# Mutating a nanobody against a Flavobacteriaceae acyl carrier protein

Target, an acyl carrier protein from Flavobacteriaceae: MKKDFLKNFESILDEEPNFKLEMNSKFRDLDEWDSLTALSLIVMLDEKYNVKLSGDQIKVFETLEDIFNIL

Starting nanobody (VHH): QVQLQESGGGLVQAGGSLRLSCAASGRTFSIIAMGWFRQAPGKEREFVATVYGSLGIVVYADFVKGRFTLSRDNAKNMVYLQMNSLKPEDTAVYYCGALTNFKIVNRAERYAYWGQGTQVTVSS

Predicted structure:
Amino acid sequence: MKKDFLKNFESILDEEPNFKLEMNSKFRDLDEWDSLTALSLIVMLDEKYNVKLSGDQIKVFETLEDIFNIL
Amino acid sequence: QVQLQESGGGLVQAGGSLRLSCAASGRTFSIIAMGWFRQAPGKEREFVATVYGSLGIVVYADFVKGRFTLSRDNAKNMVYLQMNSLKPEDTAVYYCGALTNFKIVNRAERYAYWGQGTQVTVSS
Repeated sequence: MKKDFLKNFESILDEEPNFKLEMNSKFRDLDEWDSLTALSLIVMLDEKYNVKLSGDQIKVFETLEDIFNIL
Repeated sequence: QVQLQESGGGLVQAGGSLRLSCAASGRTFSIIAMGWFRQAPGKEREFVATVYGSLGIVVYADFVKGRFTLSRDNAKNMVYLQMNSLKPEDTAVYYCGALTNFKIVNRAERYAYWGQGTQVTVSS
């Protein structure tokens, strides 16, 4: 579900996002986005969705919807 | 609901090695990552290394990369910190921690469970 995904994505962030998270949001625009945040995302997708997000995919994805579409 | 038990600390001369162990028990299914922090007198608890259980990815602090190796035995819910080429500045109490959320792994305040700590002393 899109609402659950947005909540789960927000849960990987340590601080409140610098903008409201929506499906068209670009995750690399988050102030908190870095290599550790990317690892948290990869682990969350594996644990909650049983999906393996590859490094190649994360490099070409831009939006939260791009991630959601592989779930 | 998770209990952590450290072992393997002690006194060693500079250049020596120690292997720390941490056993997790209880509701271990909730653990996302397990790892090590350390605390020297008068300092805050400092990130050393942690490993994600499901994917086996290890994150190391910059200062320990190359000297310490973290590994995990998922069947036994054990993590091991092999510490080589020890220096006097590695002297600290080493704490095993368990992270049960998807927060970043290098912040001690995000870890829900801690062991009692094991002293590592490196003499010059």

Residues are numbered sequentially along each chain, not by an antibody scheme. All structures and effects described here are computed predictions, and none has been measured.

The site on the target is mostly helical. Leu36, Leu39, Val43 and Met44 form a hydrophobic stretch that ends in the charged Asp46, Glu47 and Lys48, while a nearby loop presents the acidic Asp14. The nanobody lays its CDR2 loop along this stretch, with Ile32 of CDR1 against the target's Glu47. CDR3 covers both the helical surface and the Asp14 loop.

Each mutant is made from, and compared with, the baseline: the best design so far, initially the starting nanobody.

## V59F

V59F, in CDR2, is predicted to weaken binding greatly. Val59 rests against the target's Leu36, whereas the mutant cannot be placed reliably on the target at all. Phenylalanine is also hydrophobic, so its greater bulk is the likelier problem.

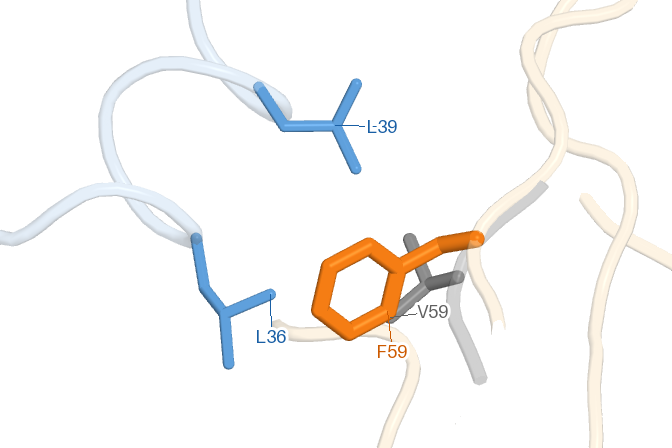
V59F beside target Leu36 and Leu39, with the old side chain in gray, the new one in orange and target residues in blue. The close-ups each come from a single predicted structure, whose polar contacts are dashed; the discussion ignores those that don't recur across predictions.

## Y52D

Predicted binding weakens sharply with Y52D, also in CDR2. Tyr52 lies against the target's Val43, and with aspartate no dependable complex emerges. Trading an aromatic ring for a charge probably removes useful packing and leaves a carboxylate poorly hydrated on a nonpolar surface.

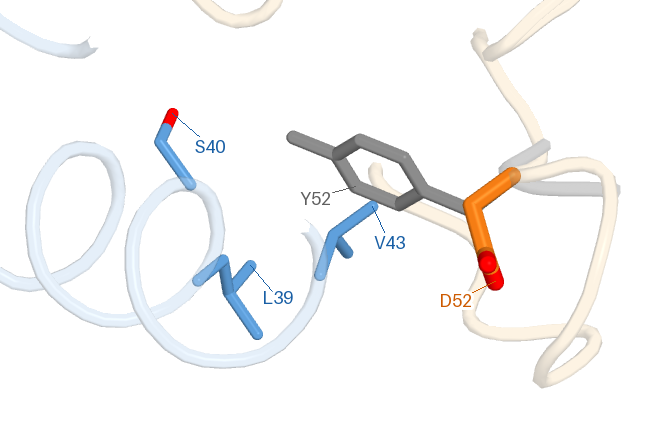
Y52D laid onto the baseline's pose, near target Leu39, Ser40 and Val43.

## L55F

The CDR2 mutation L55F is predicted to weaken binding severely. Leu55 touches the target's Val43 and Asp46. The mutant's placement is too uncertain to show new contacts, but a rigid ring may not fit where the smaller leucine does.

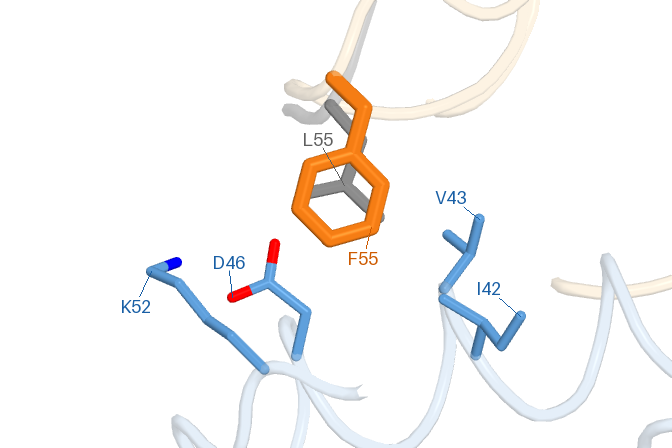
L55F with target Ile42, Val43, Asp46 and Lys52.

## N106W

With N106W in CDR3, binding is expected to be far weaker. Asn106 sits against the target's Leu36. Tryptophan could in principle cover more of that leucine, yet the mutant has no convincing binding mode, which suggests too little room for it.

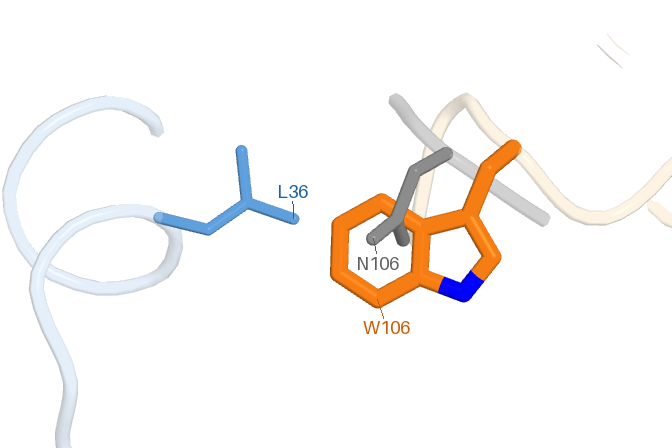
N106W next to target Leu36.

## R110N

R110N, in CDR3, is predicted to strengthen binding greatly and becomes the baseline. Arg110 lies against the target's Asp14, forming a salt bridge and a hydrogen bond to its backbone. Asn110 simply hydrogen-bonds to Asp14, and the nanobody's Lys103 loses its bond to the backbone of target Ser11.

These contacts do not explain the gain. Possibly a short side chain engages Asp14 with less crowding, or avoids the cost of holding a flexible arginine still.

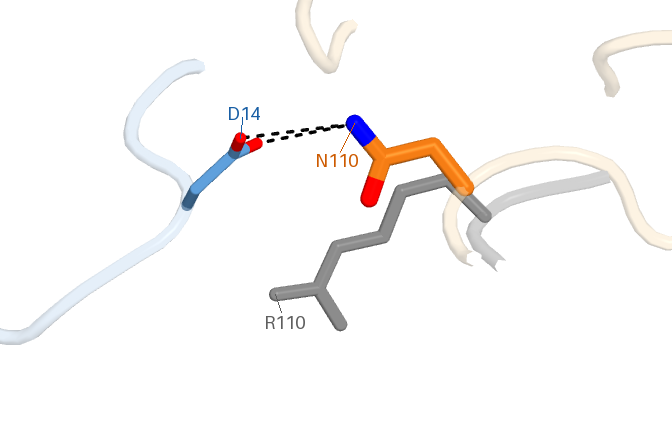
R110N next to target Asp14.

## F102W

A large loss of predicted binding follows F102W in CDR3. In the baseline, Phe102 nestles among the target's Val43, Met44, Glu47 and Lys48, and its backbone hydrogen-bonds to Ser40. The mutant gives no trustworthy complex, perhaps because the double ring is too large for that space.

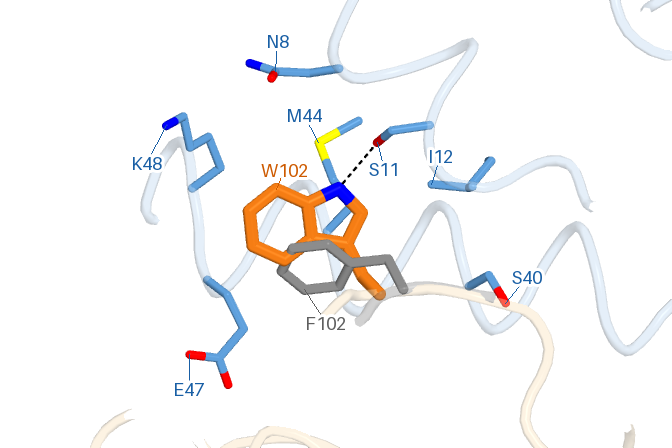
F102W among target residues including Ser40, Met44, Glu47 and Lys48.

## L99K

L99K, in CDR3, is predicted to strengthen binding, and it joins R110N in the baseline. Neither leucine nor lysine makes a lasting contact with the target here, although the nanobody's Lys103 now settles against target Asp14. The effect seems indirect: the added positive charge may complement this acidic target, or the loop may shift.

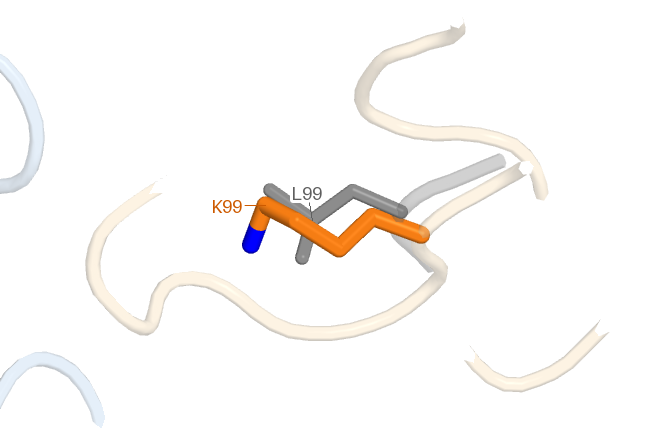
L99K, with no target residue close enough to be drawn.

## N110Y

Binding is predicted to weaken markedly with N110Y. Tyr110 keeps a hydrogen bond to the target's Asp14 and also presses against it, while the nanobody's Lys103 loses its contact there. Both tyrosine and arginine fare much worse than asparagine, suggesting that this position suits a compact polar group.

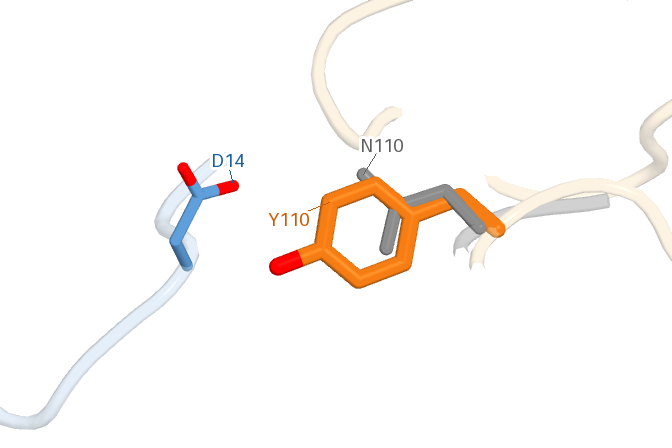
N110Y beside target Asp14.

## Y52I

Y52I is predicted to weaken binding. Like the baseline tyrosine, isoleucine touches the target's Leu39 and Val43, but its neighbors change. The nanobody's Ile32, Leu55 and Val59 lose contact with target Glu47, Val43 and Leu36, respectively, while the backbone of its Ser54 gains a hydrogen bond to Glu47. The tyrosine ring may help seat the surrounding residues along the helix.

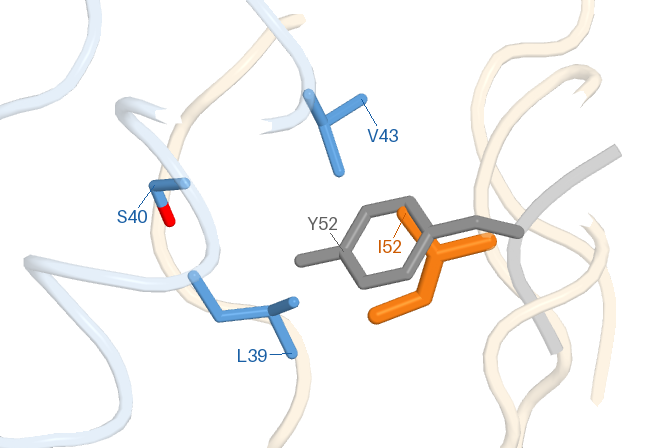
Y52I with target Leu39, Ser40 and Val43.

## S54G

S54G, in CDR2, leaves predicted binding about the same and is not carried forward. Ser54 hydrogen-bonds to the target's Asp46 and Glu47, which glycine only grazes. Those bonds apparently add little, perhaps because water serves the two carboxylates equally well.

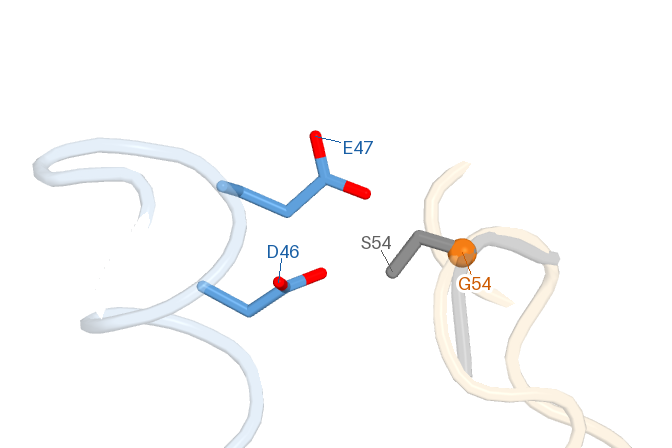
S54G near target Asp46 and Glu47.

## K103E

Reversing a CDR3 charge with K103E is predicted to weaken binding greatly. Lys103 hydrogen-bonds to the backbone of the target's Leu13 and lies against Asp14. Glutamate stays against Asp14 but loses the hydrogen bond and brings two negative charges together. Repulsion is a likely contributor.

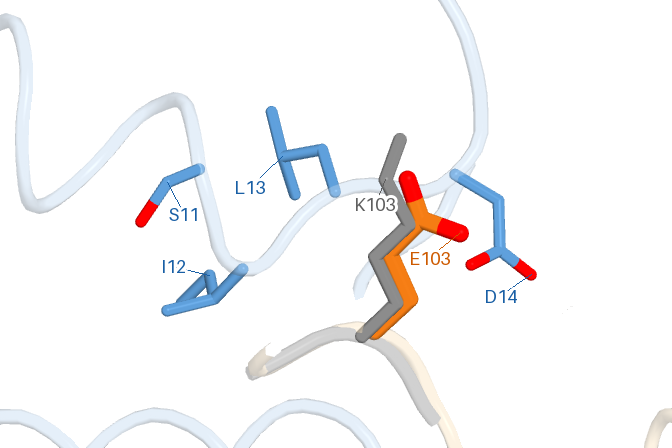
K103E alongside target Ser11, Ile12, Leu13 and Asp14.

## F102N

The F102N mutant is expected to bind far more weakly. In the current baseline, Phe102 touches the target's Ile12, Val43, Met44, Glu47 and Lys48, with a backbone hydrogen bond to Ser40. Asparagine retains only Ile12 and Met44. A small polar amide seems a poor filling for a space lined by hydrophobic residues and the carbon stems of charged ones.

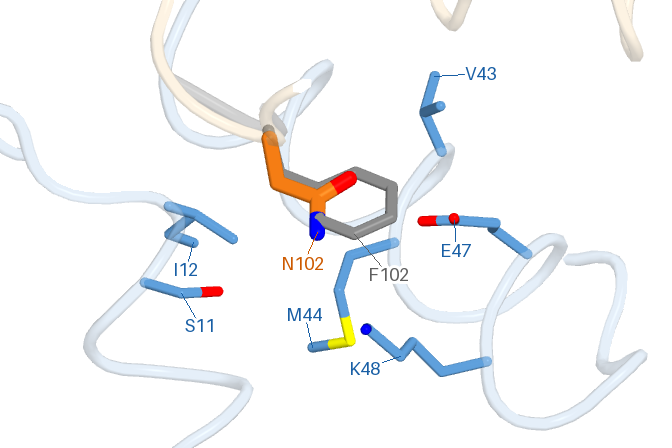
F102N among target residues including Ile12, Val43, Met44, Glu47 and Lys48.

## F102I

F102I is predicted to weaken binding sharply. Isoleucine preserves the backbone bond to the target's Ser40 and the contacts with Ile12 and Met44, but no longer reaches Val43, Glu47 or Lys48. Hydrophobicity alone appears insufficient, and branching close to the backbone may give an unsuitable shape.

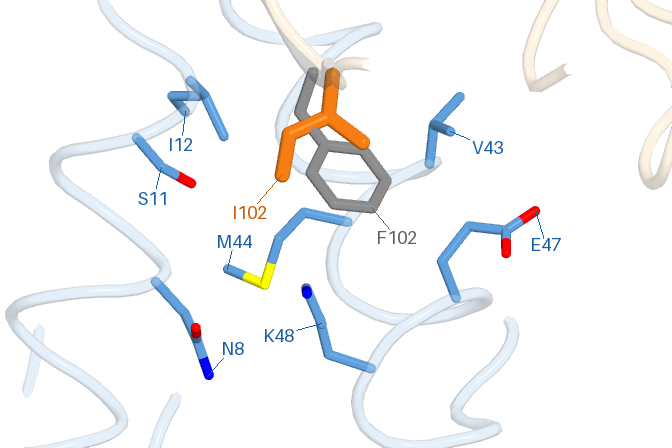
F102I with target residues including Ile12, Val43, Met44, Glu47 and Lys48.

## I104W

Predicted binding weakens with I104W in CDR3. Ile104 touches the target's Asp14 and Leu36. Tryptophan keeps both, extends to Glu32 and Asp34, and hydrogen-bonds to Glu32, Thr37 and, through its backbone, Asp14. Meanwhile, the nanobody's Asn106 comes away from target Leu36.

More contacts need not make a better interface. The large ring may displace its neighbor or shield acidic groups from water.

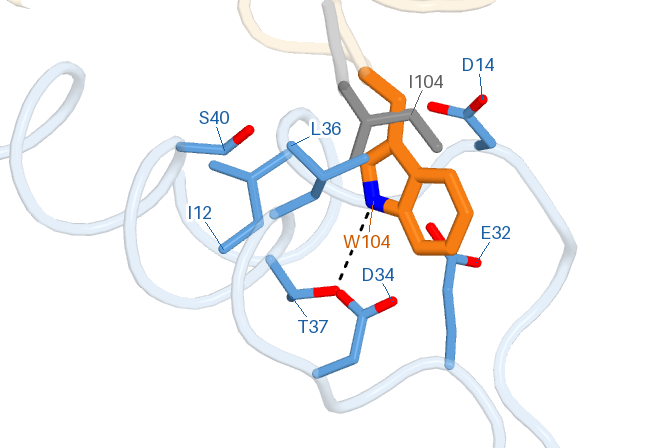
I104W amid target residues including Asp14, Glu32, Asp34, Leu36 and Thr37.

## F102Q

With F102Q, binding is predicted to be much weaker. Glutamine, like asparagine, holds on to only the target's Ile12 and Met44, and the nanobody's Val59 also loses target Leu36. Lengthening the amide evidently does not replace the ring's nonpolar surface.

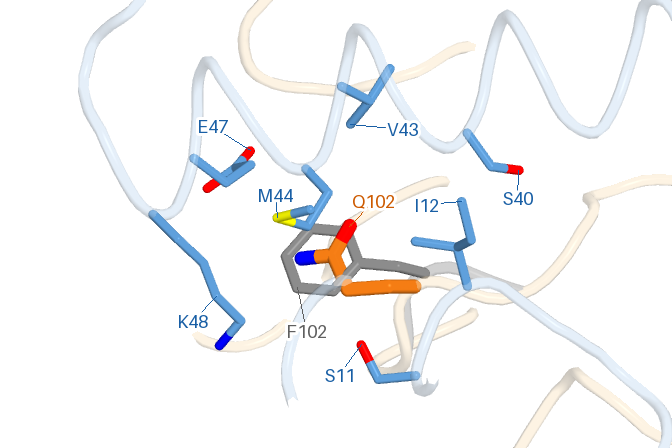
F102Q near target residues including Ile12, Ser40, Val43, Met44, Glu47 and Lys48.

## N106H

N106H is predicted to weaken binding. Histidine and asparagine both lie against the target's Leu36, so the contacts offer no explanation. Taken with N106W, the result hints that rings fit here less well than a small amide.

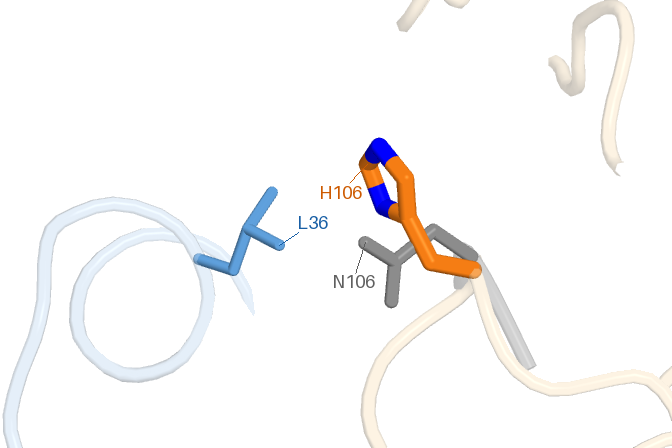
N106H beside target Leu36.

## I57Y

Predicted binding is essentially unchanged by I57Y in CDR2, and the baseline keeps isoleucine. Either side chain rests on the target's Leu39. This position seems to have room for a ring, though the extra atoms find no new partner.

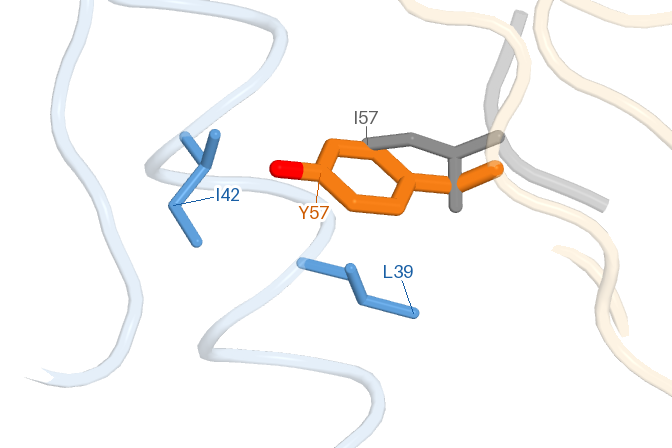
I57Y with target Leu39 and Ile42.

## I104T

I104T is predicted to strengthen binding and enters the baseline. Threonine keeps isoleucine's contacts with the target's Asp14 and Leu36, and adds hydrogen bonds to Asp14 from both its side chain and its backbone. It plausibly suits this boundary by offering a hydroxyl to the acid and a methyl to the leucine, without tryptophan's bulk.

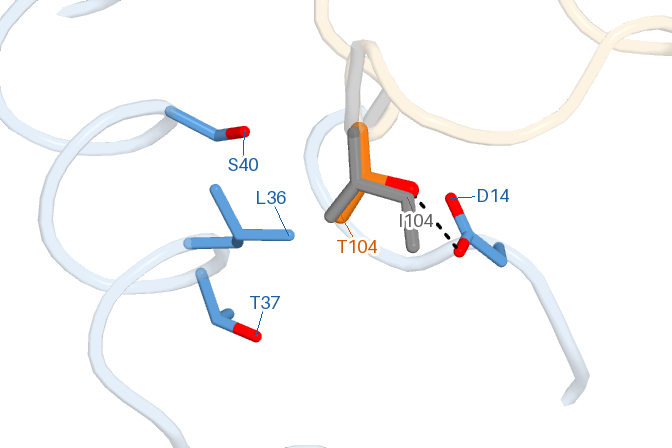
I104T near target Asp14, Leu36, Thr37 and Ser40.

## F102L

F102L makes little difference to predicted binding, so phenylalanine stays. Leucine gives up the target's Ile12 and Val43 and the bond to Ser40, but retains Met44, Glu47 and Lys48. The nanobody's Lys103 also gains contact with target Leu13. Since asparagine, isoleucine and glutamine all miss Glu47 and Lys48, reaching that end of the site may be what matters.

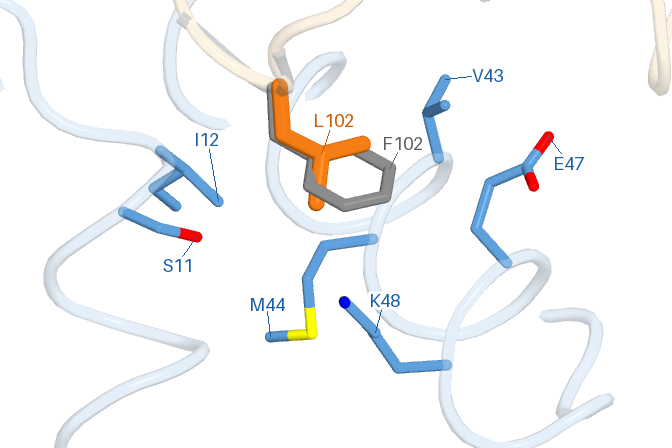
F102L among target residues including Ile12, Val43, Met44, Glu47 and Lys48.

## The final design: L99K/I104T/R110N

The best design overall is L99K/I104T/R110N. It is predicted to bind far more strongly than the starting nanobody, and its interface is modelled with confidence.

Final sequence: QVQLQESGGGLVQAGGSLRLSCAASGRTFSIIAMGWFRQAPGKEREFVATVYGSLGIVVYADFVKGRFTLSRDNAKNMVYLQMNSLKPEDTAVYYCGAKTNFKTVNRAENYAYWGQGTQVTVSS

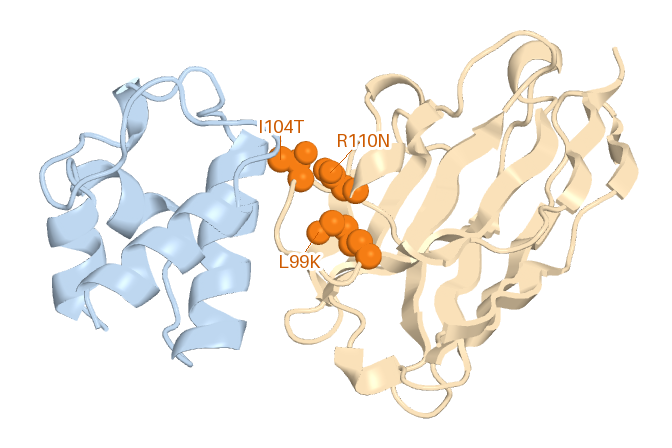
The whole final complex, with the target in pale blue, the nanobody in pale orange and the L99K/I104T/R110N side chains as orange spheres.

## What this target wants from a binder

On the helical surface, the predictions favor hydrophobic side chains of well-matched size. Nanobody position 102 does best with phenylalanine or leucine, which reach the target's Met44, Glu47 and Lys48. Amides, isoleucine and tryptophan are all costly there. In CDR2, Tyr52 and Leu55 cover the target's Val43 and are worth keeping, as is the small Val59. Position 54 tolerates glycine and position 57 tyrosine.

Around the target's Asp14, the predictions favor compact hydrogen-bonding residues, namely the nanobody's Thr104 and Asn110, with positive charge nearby. Lys103 lies against Asp14, and Lys99 helps without a steady contact. Arg107 forms salt bridges to target Asp14 and Glu15, though no mutant tests its contribution.

The changes to avoid, by these predictions, are acidic residues at nanobody positions 52 and 103 and bulky rings at 55, 59, 104, 106 and 110.